Scientist: The target is shikimate kinase from Jeotgalibacillus: MEQGVIMMKSERVFLIGFMGAGKSTAGKLAADRLSHPFIDLDQYIEEREKRSIPDIFKADGEVYFRTLEAGAIKEIGEPSVTATGGGILYDPKTGEWMRNHGLVIYLHAPFEELYTRISGDHNRPVAATRTKEELEELYQKRHEQYQDVAHVTLSVDGVSPDITADQIRSAVMERAGI

The starting minibinder is: DEEEEEEEEEELEEQAEYLLDKMMDMYERRNDDDDDDDDDDSEKYYEELLELYQEYEAELKKVKKKMKEEEEEEEEEQ

Modelled complex:
Amino acid sequence: MEQGVIMMKSERVFLIGFMGAGKSTAGKLAADRLSHPFIDLDQYIEEREKRSIPDIFKADGEVYFRTLEAGAIKEIGEPSVTATGGGILYDPKTGEWMRNHGLVIYLHAPFEELYTRISGDHNRPVAATRTKEELEELYQKRHEQYQDVAHVTLSVDGVSPDITADQIRSAVMERAGI
Amino acid sequence: DEEEEEEEEEELEEQAEYLLDKMMDMYERRNDDDDDDDDDDSEKYYEELLELYQEYEAELKKVKKKMKEEEEEEEEEQ
Repeated sequence: MEQGVIMMKSERVFLIGFMGAGKSTAGKLAADRLSHPFIDLDQYIEEREKRSIPDIFKADGEVYFRTLEAGAIKEIGEPSVTATGGGILYDPKTGEWMRNHGLVIYLHAPFEELYTRISGDHNRPVAATRTKEELEELYQKRHEQYQDVAHVTLSVDGVSPDITADQIRSAVMERAGI
Repeated sequence: DEEEEEEEEEELEEQAEYLLDKMMDMYERRNDDDDDDDDDDSEKYYEELLELYQEYEAELKKVKKKMKEEEEEEEEEQ
């Protein structure tokens, strides 16, 4: 018998999904259940760069930040649960890398549910910049990108973060054959 | 010339969409944390991203308006 169980405990999990999907909340809970480190990719980048994301954009531009993001994802060790930003799949090579080096889990809900989560606490912080219809167009574009990359799609529609975390853990165990 | 404007529009749209994703990632993290340890820092972070986004959106709107006016002029000329 070989060491297959050891390999499964060291696997990377990447969470993708549209804004409001609860990637960080559910990811932290899932990481705890798995006894794995939780990583917020944006915070990881800021700590490595010793600069905030707005400062990076202002000094070096958004295109440069995309290169930092793509590089950072490849630095993520195992085991881990990583919450990624909504735009992580802008570069298709990043999605390919994640599929080949980890378990990519798409946290999905219909646009209406995500929009409700986004707009609930602060009336229209995003509506000051784009209409609901414009956000739905972005959602559809991202949804197609996420579907193409994900190994597993989990519905978070009407689901608490604790239940989502249990589902993430279950997906990890199924991949490992446990 | 027309090709250059289309490329500029596409680049601005992609930049705006990416910044929007980042603003909303920050907003989601803000809602997850009930801490008040560094609330001024969280508001500043979000405000800075919003300002950058608004600059990109304003430029995008200018480009779109110019392209629409050129299309209307071409239709009148045949």

Colleague: Every structure and change in binding here is computed, not measured.

Scientist: In the first trial, does the M23K binder hold the target more tightly than the starting baseline?

Colleague: No, predicted binding is weaker. Binder Met23 only grazes target Thr129, yet with lysine the binder cannot be placed reliably. So slight a contact doesn't explain the loss.

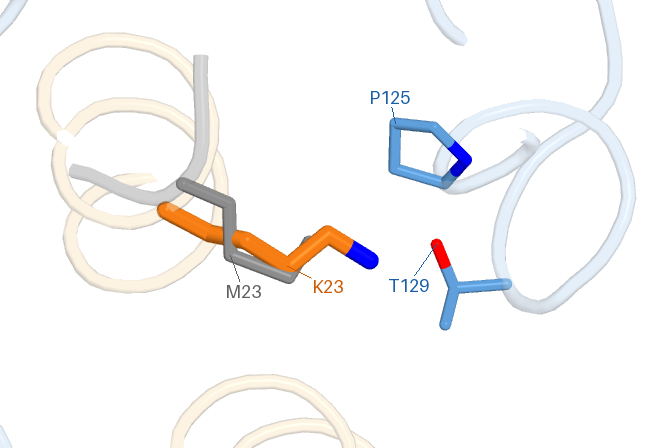
M23K near target Pro125 and Thr129, with the old side chain gray, the new one orange and target residues blue. Only one of the repeated predictions is pictured each time, with dashes for its possible hydrogen bonds; some don't hold up in repeat predictions, and the text doesn't count them.

Scientist: Does Y18F tend to improve or spoil binding?

Colleague: It tends to improve predicted binding, and joins the baseline. On the binder's first helix, Tyr18 hydrogen-bonds to target Glu69. Phenylalanine gives up that bond and contact with target Gly87, keeps Phe57, Glu62, Phe65 and Arg66, and adds Ile53. This partly greasy pocket may prefer a ring without a hydroxyl.

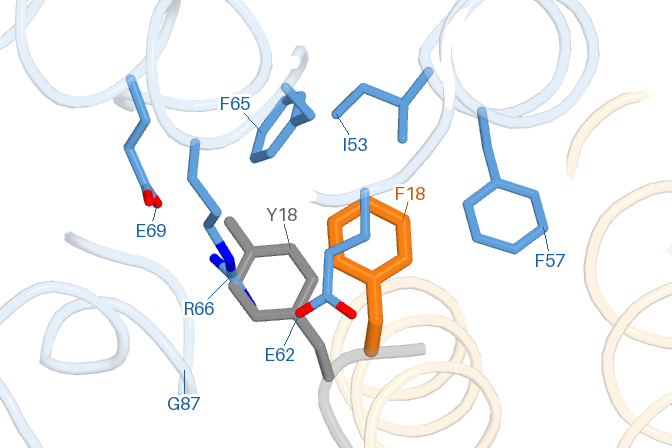
Y18F among target Ile53, Phe57, Phe65 and Glu69.

Scientist: Are E28K, R29F and R30T together likely to make the binder stickier?

Colleague: No, it is predicted to be less sticky. Lys28 loses glutamate's hydrogen bond to the target's Gly20 backbone. Phe29 trades a salt bridge with target Asp40 for packing around Thr25 and Pro161, while Thr30 removes a positive charge near target Arg124. The lost polar bonds may outweigh the gains, though no edit is isolated.

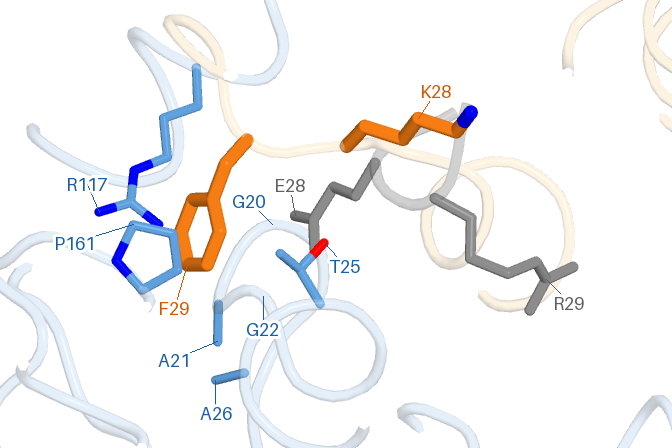
R29F and E28K near target Gly20, Thr25 and Pro161, with the old binder overlaid on the new pose.

Scientist: Pick the word for binding with R30V, Y56H and E57S: stronger or weaker?

Colleague: Weaker, as modelled. Binder Val30 just brushes target Arg124, and on the second helix His56 meets target Phe57 as tyrosine does. Ser57 loses glutamate's contact with target Thr129 and its salt bridge to Arg130, a plausible but unproven cause.

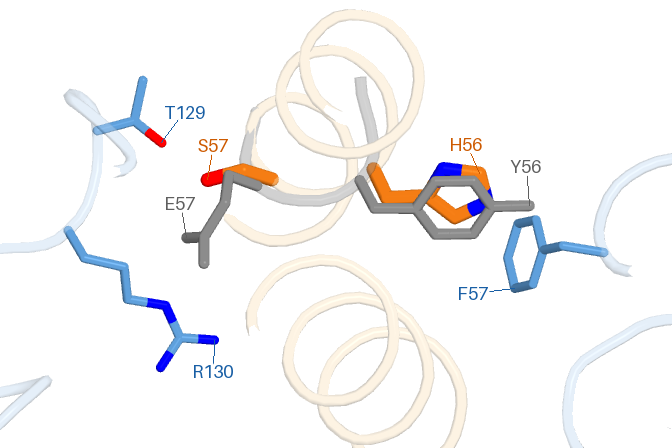
E57S and Y56H with target Phe57, Thr129 and Arg130.

Scientist: Is Q15A expected to enhance or reduce affinity?

Colleague: It is expected to reduce it. Both side chains touch target Phe57, but alanine presumably covers less of the ring. Binder Asp21 also loses its hold on target Gly86 and Gly87.

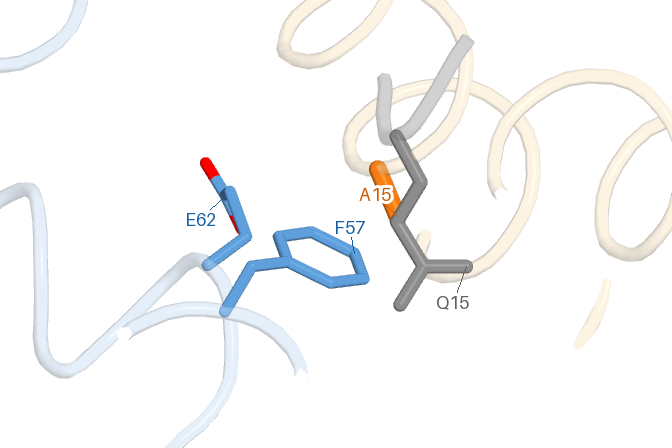
Q15A beside target Phe57 and Glu62.

Scientist: Does combining L19E, K22N and D32H reduce affinity?

Colleague: Yes, predicted affinity falls sharply, and no dependable bound arrangement emerges. In the baseline, binder Leu19 rests against target Phe57, while binder Lys22 and Asp32 form salt bridges with target Asp42 and Lys28. Charging a greasy contact while removing both bridges probably costs too much.

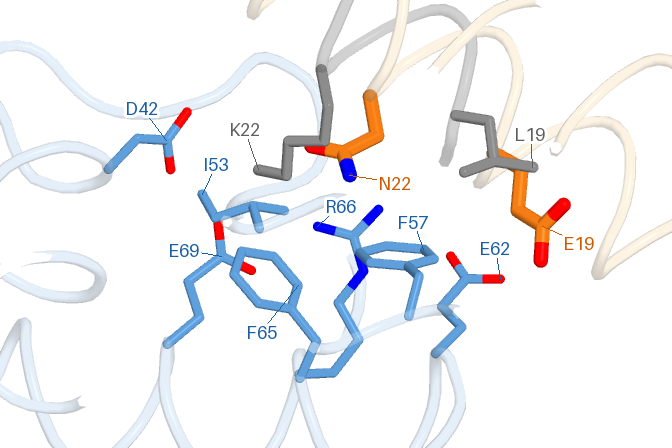
K22N and L19E with target Asp42, Ile53, Phe57 and Phe65.

Scientist: Does the variant with E14S, E17D and E28D bind more tightly than the baseline?

Colleague: Yes, it is predicted to bind more tightly, and all three edits carry forward. Binder Ser14 replaces a like-charge encounter with target Glu62 by a hydrogen bond. Asp17 moves a salt bridge from target Lys141 to Arg130. Asp28 leaves target Gly20 to hydrogen-bond with the backbone of Lys23, Ser24 and Thr25, where a carboxylate may mimic phosphate. The credit cannot be divided among them.

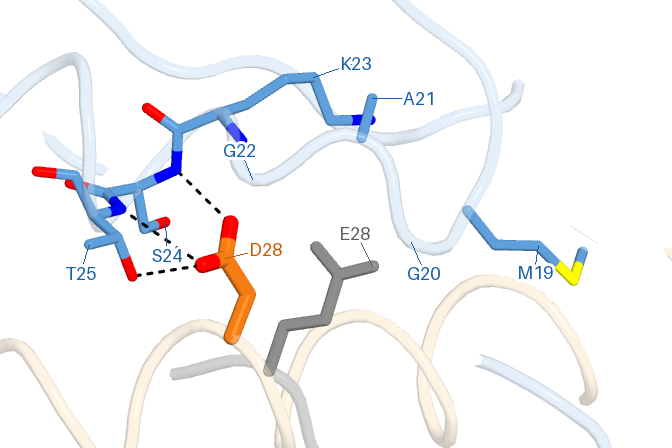
E28D beside the target stretch from Met19 to Thr25.

Scientist: Would you say L19F improves or spoils binding?

Colleague: It spoils it in the prediction. Either residue touches target Phe57, but binder Asp28 loses contacts with target Gly22, Lys23 and Ser24. The bulkier ring may nudge the helix out of position.

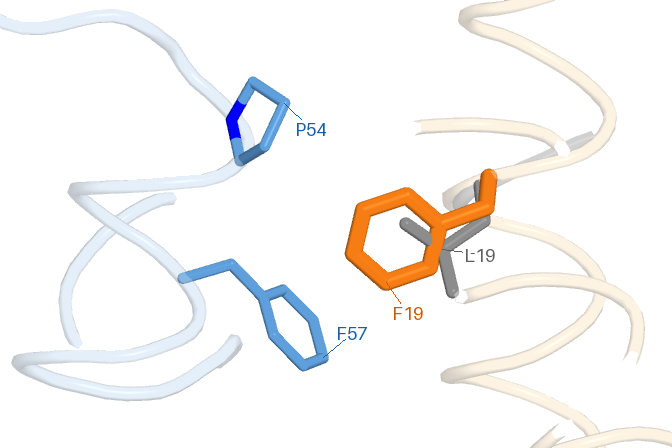
L19F near target Pro54 and Phe57.

Scientist: Are E13W, D21I and K22N likely to make the binder stickier?

Colleague: No, it is modelled as far less sticky, with no trustworthy placement. Binder Glu13 has no steady partner in the baseline, but Asp21 bonds to target Arg142 and the Gly87 backbone, and Lys22 pairs with target Asp42. Losing these central charges is a likely cause. Both large losses so far include K22N, though never alone.

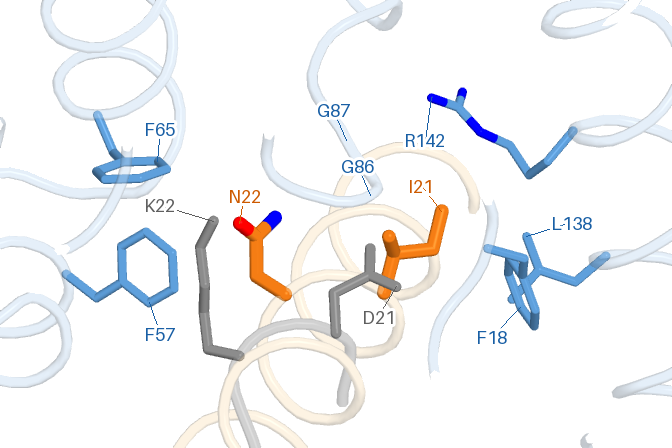
D21I and K22N with target Phe65, Gly86, Gly87 and Arg142.

Scientist: Stronger or weaker with L50D?

Colleague: Weaker, by prediction. Neither residue steadily touches the target, yet the binder shifts, and its Arg29 loses a salt bridge to target Asp42. Aspartate may disturb the second helix or its packing against the first.

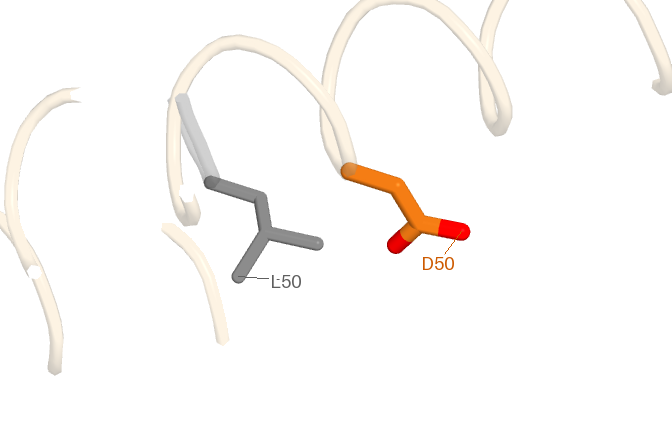
L50D, with the old binder overlaid on the new pose and no target residue close enough to draw.

Scientist: Is D32A expected to be affinity-enhancing or affinity-reducing?

Colleague: Expected to be neither, so the baseline stays. Alanine still touches target Ser24 and Thr25, but aspartate's hydrogen bonds and its contact with target Lys28 disappear. Those bonds at the end of the first helix seem dispensable.

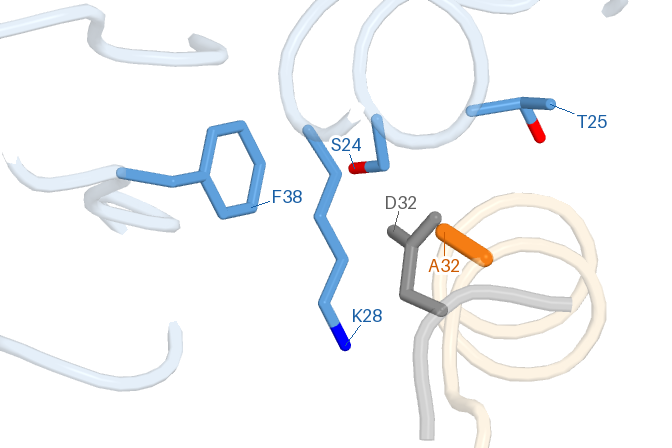
D32A beside target Ser24, Thr25 and Lys28.

Scientist: Does the trial with L20W, Y45F and E57Y reduce affinity?

Colleague: Yes, computed affinity decreases. Binder Trp20 keeps target Val126 but swaps Met19 for Leu135 and Leu138. Phe45 loses tyrosine's hydrogen bond to target Glu46. Tyr57 exchanges the salt bridge to target Arg130 for hydrogen bonds to Thr129 and Glu134. The new contacts apparently don't compensate, but no single edit can be blamed.

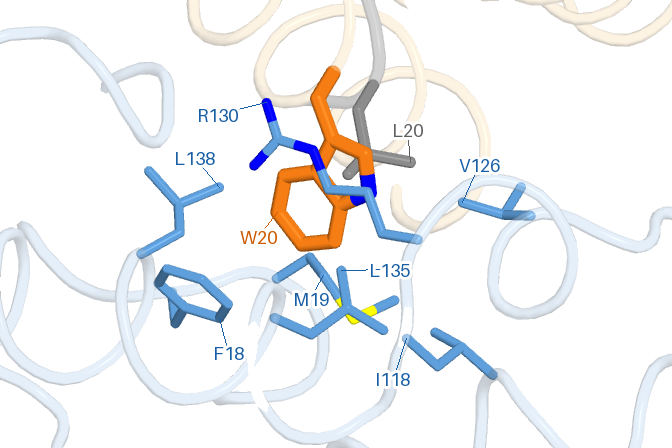
L20W among target Met19, Val126, Leu135 and Leu138.

Scientist: Does the D41E variant bind more tightly than the baseline?

Colleague: No, predicted binding is essentially unchanged, and the edit is dropped. Neither acid has a lasting target contact. Binder Arg30 gains a salt bridge to target Asp121, without evident benefit.

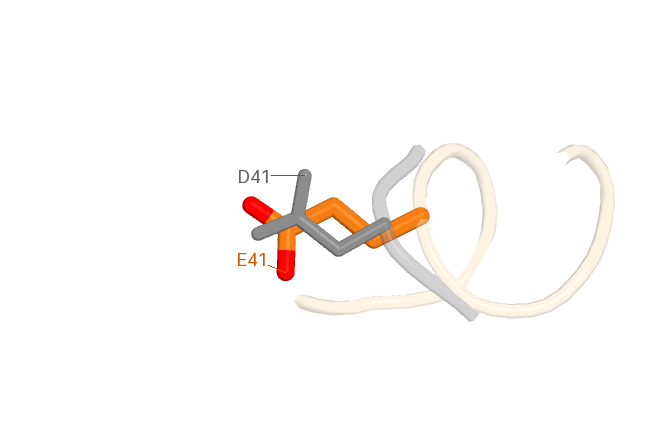
D41E, with no target residue near enough to show.

Scientist: Does E77L tend to help or harm binding?

Colleague: It seems to do neither in the prediction. Both residues, at the binder's far end, lack a steady target partner. Binder Asp28 loses some hydrogen bonds to target Ser24 and Thr25, suggesting that not every bond there is essential.

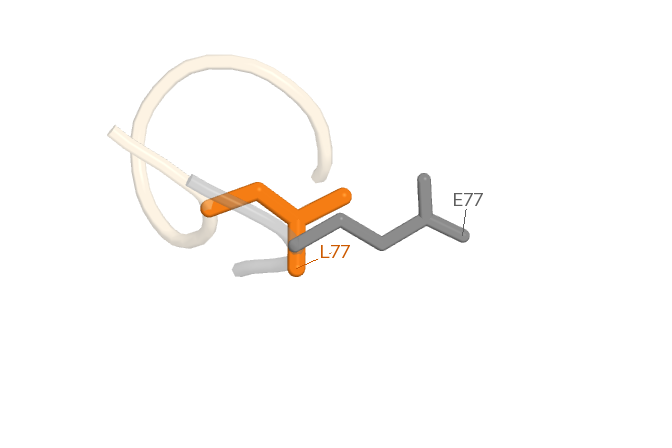
E77L, with no target residue within drawing range.

Scientist: Is Y46V likely to make the binder stickier?

Colleague: No, binding is expected to stay about level. Binder Tyr46 only skims target Val126, and valine makes no stable contact, so there is probably little to lose.

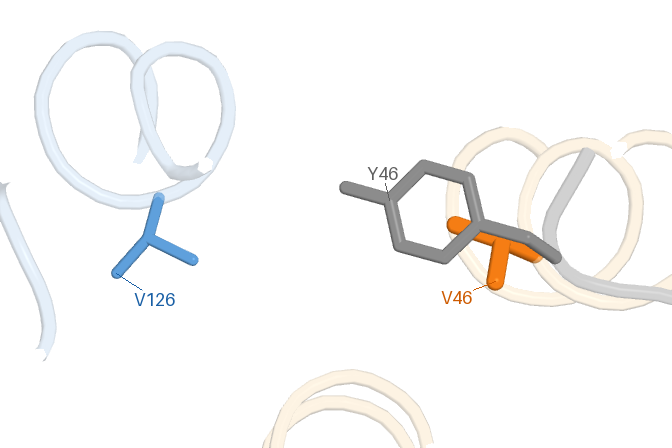
Y46V near target Val126.

Scientist: Which design comes out best?

Colleague: The one carrying E14S, E17D, Y18F and E28D, predicted to bind far better than the start: DEEEEEEEEEELESQADFLLDKMMDMYDRRNDDDDDDDDDDSEKYYEELLELYQEYEAELKKVKKKMKEEEEEEEEEQ

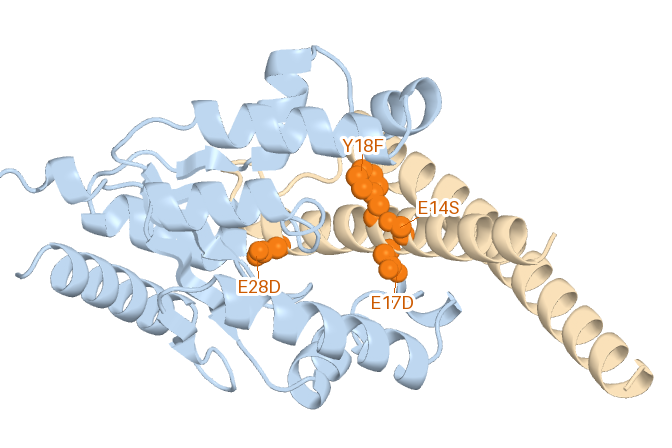
The final complex, with the target pale blue, the binder pale orange and side chains that differ from the start as orange spheres.

Scientist: What does this target want from a binder?

Colleague: The predictions favor a first helix that combines a snug hydrophobic patch with well-placed charges. Binder Phe18, Leu19 and Gln15 gather around target Phe57. Binder Asp21, Lys22 and Arg29 pair with target Arg142, Asp42 and Asp40, respectively. Binder Ser14 offers a neutral partner to target Glu62, and the short acid Asp28 meets the backbone around target Lys23. Binder Asp17 and the second helix's Glu57 engage target Arg130. The preferences for these charges and for Ser14 rest on combined edits.

The predictions argue against stripping those charges, enlarging binder Leu19, shrinking Gln15, or putting lysine at 23 or aspartate at 50. Binder positions 32, 41, 46 and 77 tolerate the edits tried, with no predicted gain.